# Side-chain changes in a minibinder against a Bacteroidota four-helix bundle protein

Target, a four-helix bundle protein from Bacteroidota: MHNFKELIVWQKTRILVKDIYLLTEIFPNEEKFGLSSQIKRAAVSIASNIAEGAGRGSDKDFIRFLDMANGSAFELETQLYLSFDLEFIEEEKLNKVLKQLSEIQKLIYGFKAKLISN

Starting binder: MSDDDEEVDRAFARMDELLELIRRALDAEDFSAAIGLLVEVVRIAGKVLASAGDDPEVQERLQEVHRRYYSLLERLVRDRRAARRRRRSRSRRR

Modelled complex:
Amino acid sequence: MHNFKELIVWQKTRILVKDIYLLTEIFPNEEKFGLSSQIKRAAVSIASNIAEGAGRGSDKDFIRFLDMANGSAFELETQLYLSFDLEFIEEEKLNKVLKQLSEIQKLIYGFKAKLISN
Amino acid sequence: MSDDDEEVDRAFARMDELLELIRRALDAEDFSAAIGLLVEVVRIAGKVLASAGDDPEVQERLQEVHRRYYSLLERLVRDRRAARRRRRSRSRRR
């Protein structure tokens, strides 16, 4: 059992979620219905799955939630590239959030590997 | 055959269908439809990754979807830009 507020991966994901919400404020109004909403949902889903898994009583359940967090991270990453390719965001803003996300993905992988080996 | 294997195969079949629909939307210059379909492919791929992403065979299949996805995305960006330039050129001639 883990206190999720003490997990480095959750702390960094919390910061990412804030940065994603700020990023989507600059999206064009005509393009906000699907992509802006989906980007924010994917970001929140990473944090929520990490926190939910940490509250579970077994490592097997935690691993399952970390896998869901990975799926959401893939979603977010791909949607960020789509946003850049469609010229909704600039390269500097894209690179900042991609760096944050890459670190989170590495932390999820490392933590999952530790849980499996136990 | 397990239920998980059937769900994964169904997800890939759905993504194959969506990728073809994207191509058709681009042929029709329906860029809003193409964007929505690209987002749906990503959603399904994320679910497959969450449920079966450790399987090397699934990883290889996801890489193929990834290649097709980005080929269509590159076309979307190019075709959308060209369509916007055509509208600006017509507007300036008036």

None of these binders was made or assayed, so every structure and outcome below is a prediction.

## The face of binder helices 2 and 3

The first variant combined A45K, A50I, L73I and V77I, at positions that had rested on target F74, M68, L82 and D85, respectively. It came out behind the starting design in the prediction. No reliable bound arrangement emerged, so the loss could not be traced to any one mutation.

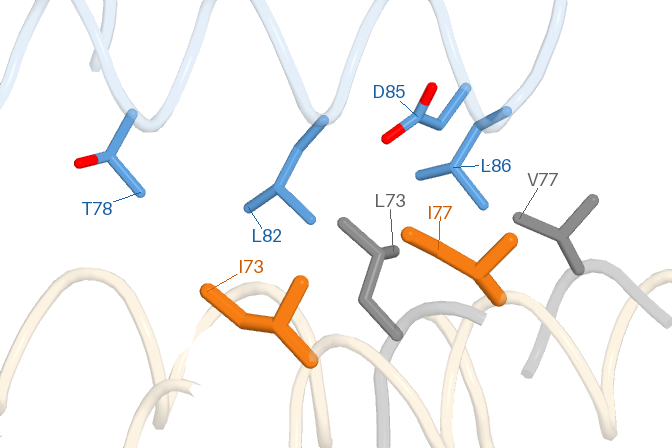
L73I and V77I near target T78, L82, D85 and L86, with old side chains in gray, new ones in orange and target residues in blue. Throughout, dashed lines are the polar contacts of just the one model drawn; the text follows the consensus of the predictions, so the two can differ.

S32T, G46A, S71V and R84K came next. Of the original residues, only G46 consistently approached the target, grazing its G71 and F74. The set was expected to help and became the parent, the design on which further mutations were made. A46 settled against both target residues, T32 brushed target E30 and E31, and V71 and K84 made no lasting contact. The added methyl at 46 plausibly filled a gap, although it was not tested alone.

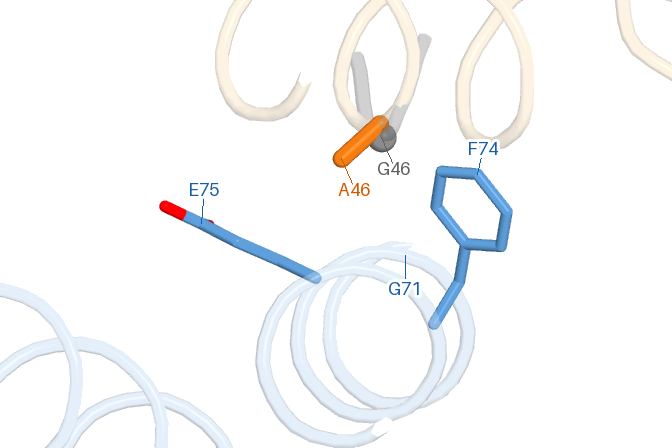
G46A beside target G71, F74 and E75.

L49I altered a leucine lying on target F74, while H66W replaced a histidine with no stable partner. The pair came out ahead in the prediction and was carried forward. Both new side chains lay against target F74, whose ring may have benefited from the extra nonpolar cover.

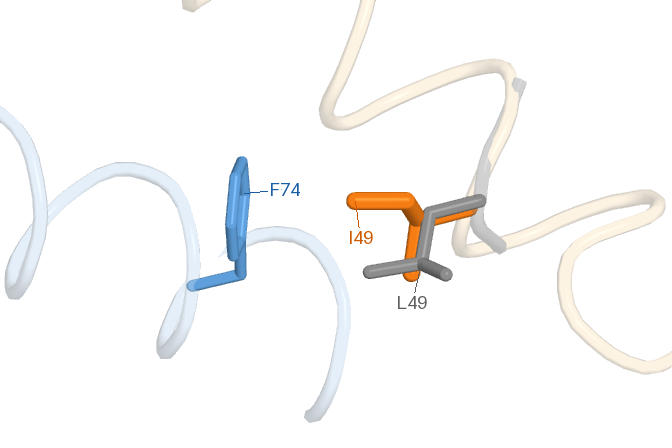
L49I beside target F74.

In the parent, V42 met target E75 and T78, I49 met target F74, A50 met target M68, and R80 hydrogen-bonded to the backbone of target L86. Together, V42I, I49R, A50M and R80Y were expected to hurt. I42 kept its partners and M50 added target D67, but R49 hardly reached the aromatic ring and Y80 lost the hydrogen bond. Either loss could have contributed.

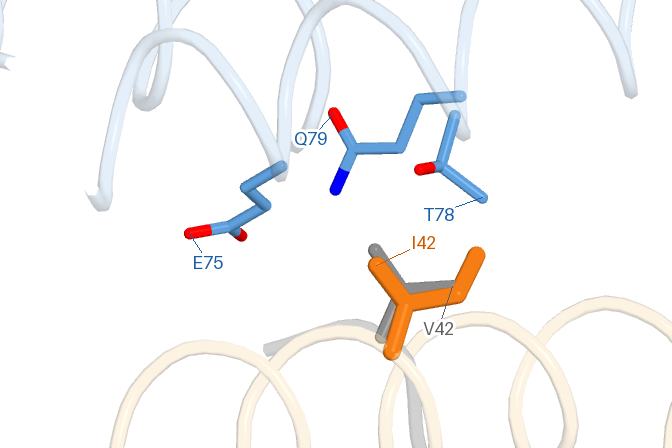
V42I among target E75, T78 and Q79.

## Around target L86 and Q38

I35F changed a single residue that sat against target E31 and L86. The variant fell far behind in the prediction, and no convincing complex was obtained. A rigid phenyl ring was probably too bulky for the space isoleucine had occupied.

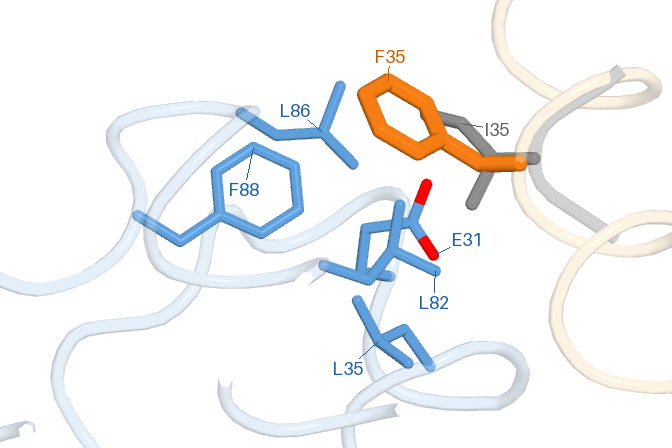
I35F, laid onto the parent's pose, near target E31, L35, L82, L86 and F88.

Binder L76 also leaned on target L86. Its isomeric replacement, L76I, was expected to hurt. Isoleucine only skimmed that leucine, and contacts with target L35 and M68 lapsed elsewhere. Branching closer to the backbone apparently gave the side chain the wrong reach.

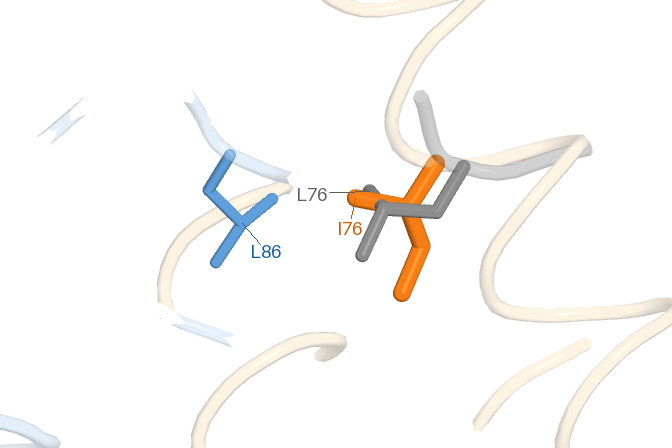
L76I beside target L86.

R43G removed an arginine close to the like charge of target R41, and E74D shortened a residue with no regular target contact. The prediction was essentially unchanged, and the parent was retained. G43 just brushed target E75. Any relief of repulsion may have been offset by glycine's poor helix propensity.

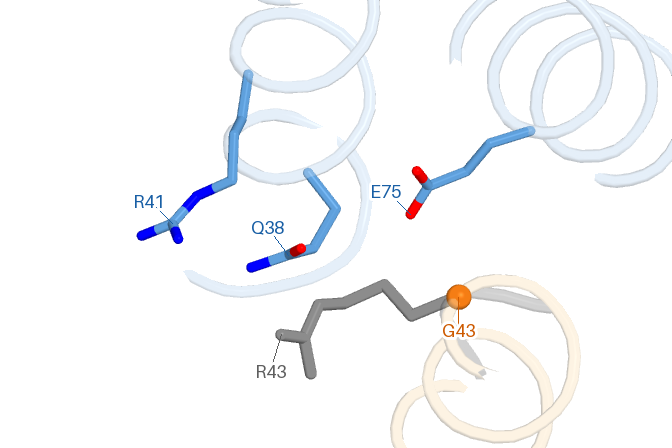
R43G near target Q38, R41 and E75.

Binder S51, in helix 2, had no persistent contact with the target. With S51I, the design came out level in the prediction. Isoleucine found no partner either, which probably explains the indifference.

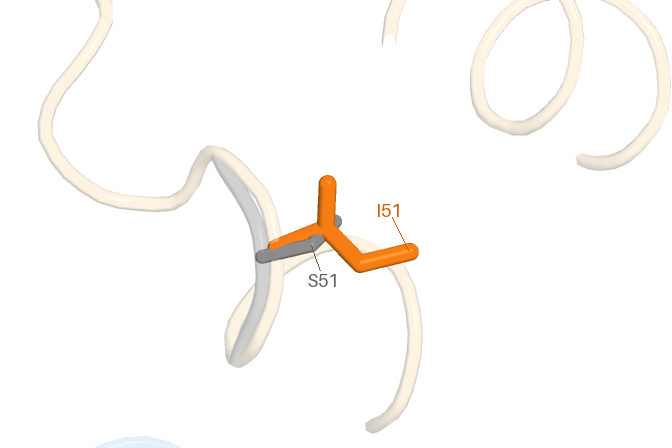
S51I, with no target residue close enough to be drawn.

V39A trimmed a valine that touched target L35 and Q38. It was expected neither to help nor to hurt, and was not kept. The backbone of A39 hydrogen-bonded to target Q79, while binder I35, L38 and A46 picked up contacts, perhaps compensating for the smaller side chain.

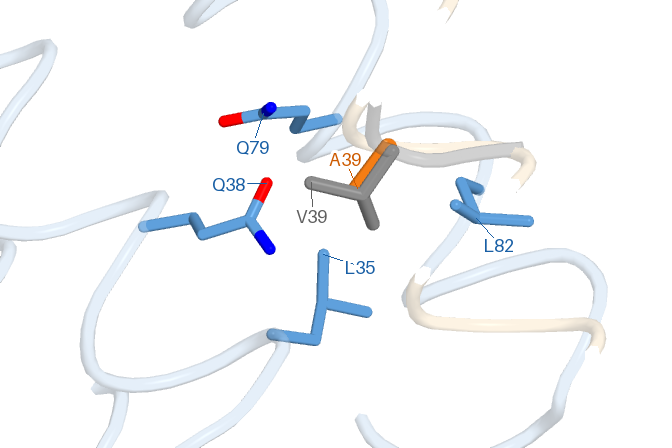
V39A among target L35, Q38, Q79 and L82.

The next variant carried R24A, V39L, R43P and Y69F. R24 had no target partner, V39 lay on target L35 and Q38, R43 neighbored target R41, and Y69 grazed target T78 and L82. The prediction placed it behind the parent. L39 kept the valine's partners and F69 closed onto target T78, but R80 lost its hydrogen bond. Proline, which disrupts helical backbone bonding, was a likely but unproven culprit.

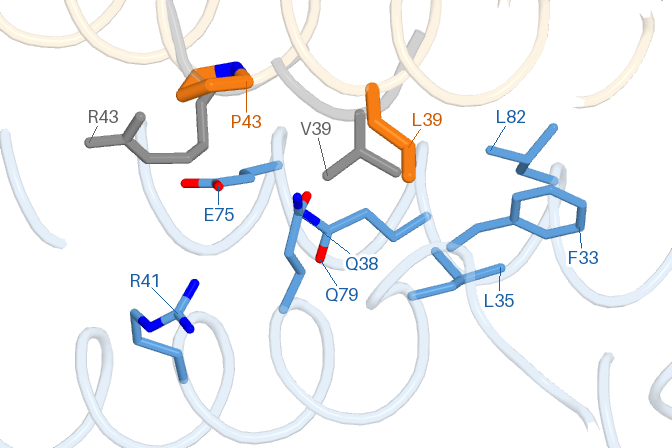
V39L and R43P near target L35, Q38, R41 and E75.

## From target D85 to the F74 patch

L73K put a charged residue in place of a leucine resting on target L82. This variant came out far ahead in the prediction and became the parent. K73 still lay along target L82, but also reached target D85 and formed a salt bridge with it. Lysine seemed to suit this boundary between nonpolar and acidic surface, its methylene chain standing in for leucine and its amine pairing with the carboxylate.

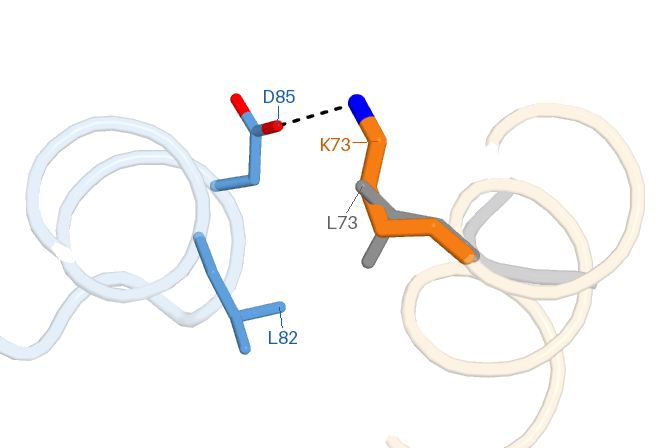
L73K beside target L82 and D85.

A45L, K47R, A50G and Y69W were then made together. A45 had only skimmed target F74, K47 lacked a partner, A50 touched target M68, and Y69 lay on target T78. The combination was expected to help and was adopted. L45 now pressed on target F74, W69 stayed on target T78, and R47 remained unengaged. G50 lightly touched target R64, D67, M68 and G71. Losing the methyl may have let helix 2 approach more closely, since I49 also reached target G71, but no mutation was isolated.

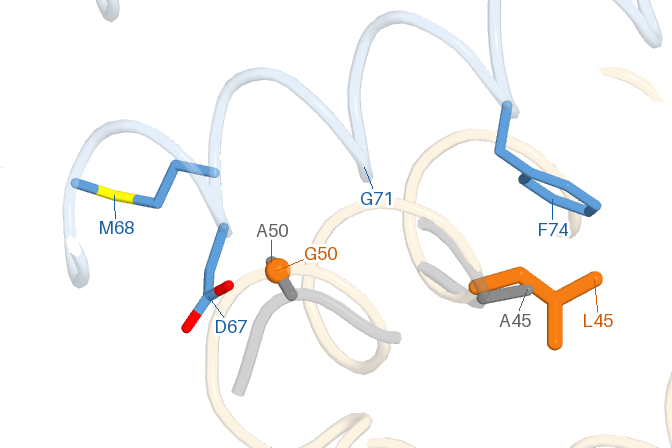
A50G and A45L near target D67, M68, G71 and F74.

R43G was tried alone in this parent, where the arginine lay against target R41 and E75. The prediction scarcely moved, and R43 stayed. Glycine kept only a faint contact with target E75, suggesting that the arginine's packing and repulsion roughly canceled.

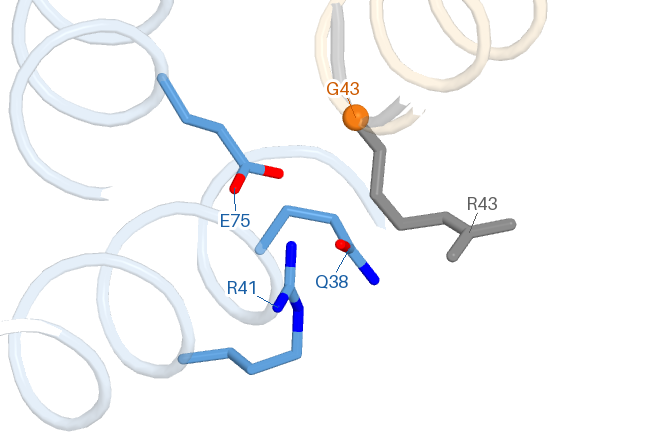
R43G near target Q38, R41 and E75.

Another variant joined R43G to L45N, I49K and G50A. Besides the arginine's contacts, this altered the cover that L45 and I49 gave target F74 and the close approach of G50 to the surface around target M68. It was expected to hurt severely. N45 hardly touched the ring, K49 lost the target, and A50 merely grazed target D67. Because R43G alone had been neutral, the likeliest cause was the placement of polar side chains at the aromatic patch.

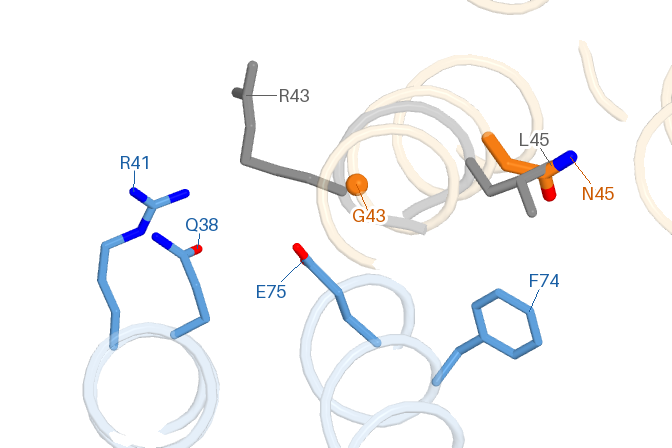
R43G and L45N near target Q38, R41, F74 and E75.

## Along the central target helix and at the margins

G50L, D54W, W69Q and L76M spanned the interface. G50 had skirted target M68 and its neighbors, D54 sat near the like charge of target D67, W69 covered target T78, and L76 met target L86. The variant finished far behind in the prediction, without a dependable binding pose. Crowding at 50 and loss of the indole at 69 were possible causes that could not be separated.

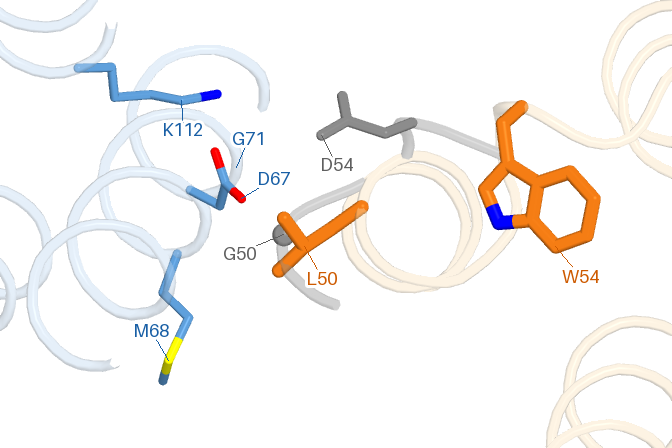
G50L and D54W near target D67, M68, G71 and K112.

F31Y, at a position without sustained target contact, was paired with R43G, which again removed the side chain lying on target R41 and E75. No appreciable effect was expected, and the parent stood. Y31 stayed unengaged and G43 brushed target E75, consistent with neither position contributing much.

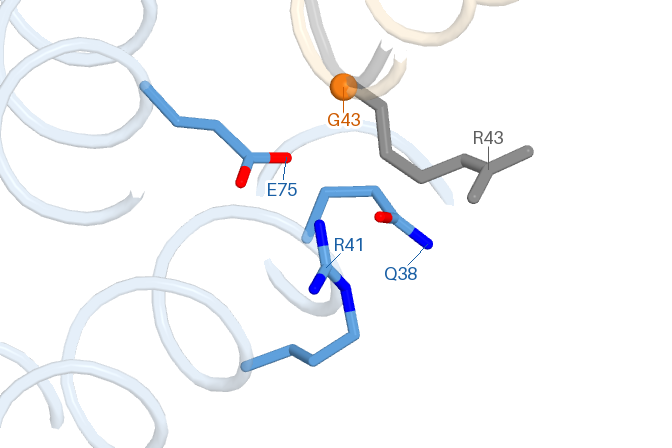
R43G near target Q38, R41 and E75.

V42M lengthened the valine seated on target E75 and T78, and G50E added an acid where glycine had skimmed target R64, D67, M68 and G71. This pair was expected to hurt greatly. The complex could not be modeled with confidence. Both positions may have lacked room, and glutamate may also have been repelled by target D67.

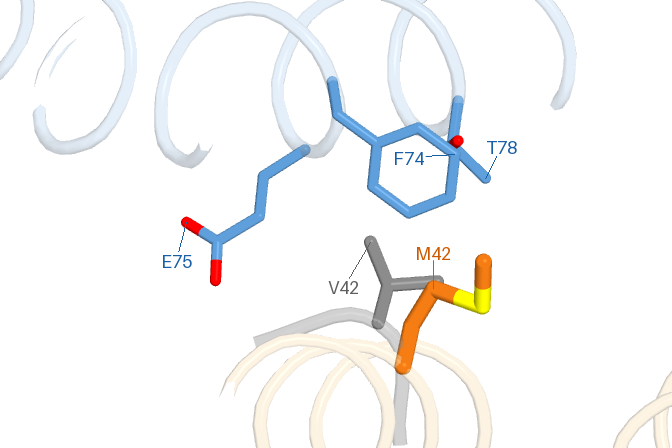
V42M beside target F74, E75 and T78.

V42T, R43K, I49L and R80W followed. V42 had contacted target E75 and T78, R43 target R41 and E75, and I49 target G71 and F74, while R80 both touched and hydrogen-bonded to target L86. The prediction put the variant behind. T42 exchanged its contact with target E75 for a hydrogen bond to target Q79, K43 remained near target R41, and L49 kept its partners. W80 still touched target L86 but lost the backbone bond, one possible source of the decline.

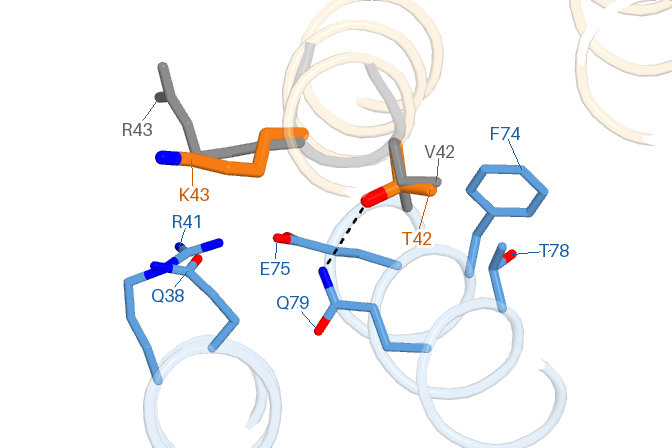
R43K and V42T near target Q38, R41, E75, T78 and Q79.

D3E and S51I changed residues in helices 1 and 2 that had no steady hold on the target. The variant came out even with the parent in the prediction and was not kept. Neither replacement engaged the target, so there was presumably little to gain or lose.

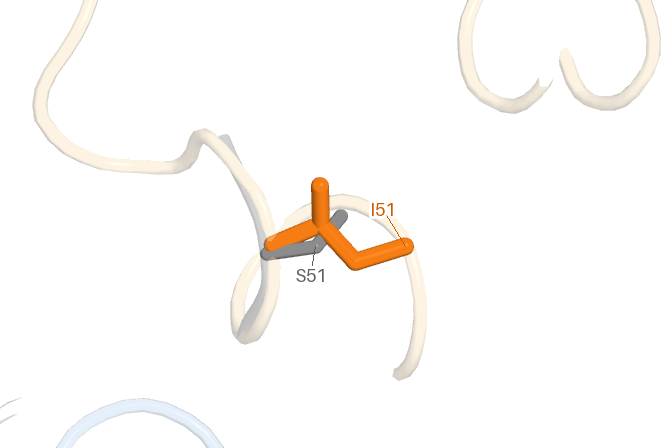
S51I, with no target residue near enough to be shown.

## What the target favored

The best design carried S32T, A45L, G46A, K47R, L49I, A50G, H66W, Y69W, S71V, L73K and R84K. It came out far ahead of the start in the prediction, with a confidently modeled interface.

Final binder: MSDDDEEVDRAFARMDELLELIRRALDAEDFTAAIGLLVEVVRILARVIGSAGDDPEVQERLQEVWRRWYVLKERLVRDRRAAKRRRRSRSRRR

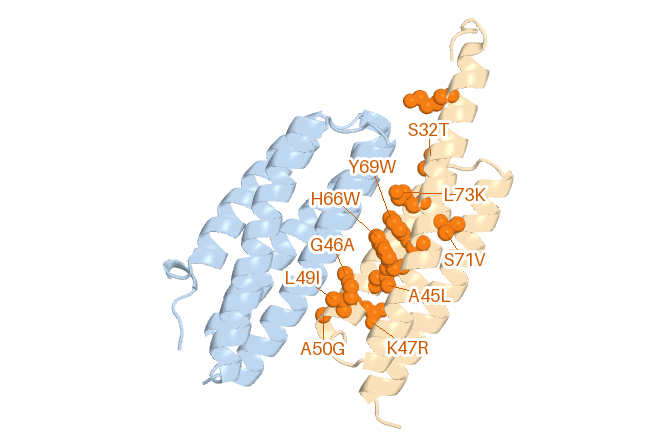
The final complex, with the target in pale blue, the binder in pale orange and side chains that differ from the start as orange spheres.

The predictions favored nonpolar cover along one target helix: binder L45, I49 and W66 around target F74, A46 against target G71 and E75, and V42 and W69 on target T78. Position 50 appeared to need a very small residue, although that preference rested on combined mutations. Farther along, they favored I35 and L76 on target L86, with R80 bonding to its backbone. The clearest single gain was lysine at 73, spanning target L82 and D85, and binder R81 and K84 also formed salt bridges with target E87.

Binder positions 39 and 51 tolerated alanine and isoleucine, respectively, and 43 tolerated glycine. The predictions argued directly against phenylalanine at 35 and isoleucine at 76. Less conclusively, they disfavored polar residues at 45 and 49, bulk at 50, proline at 43, and replacement of V42 or R80.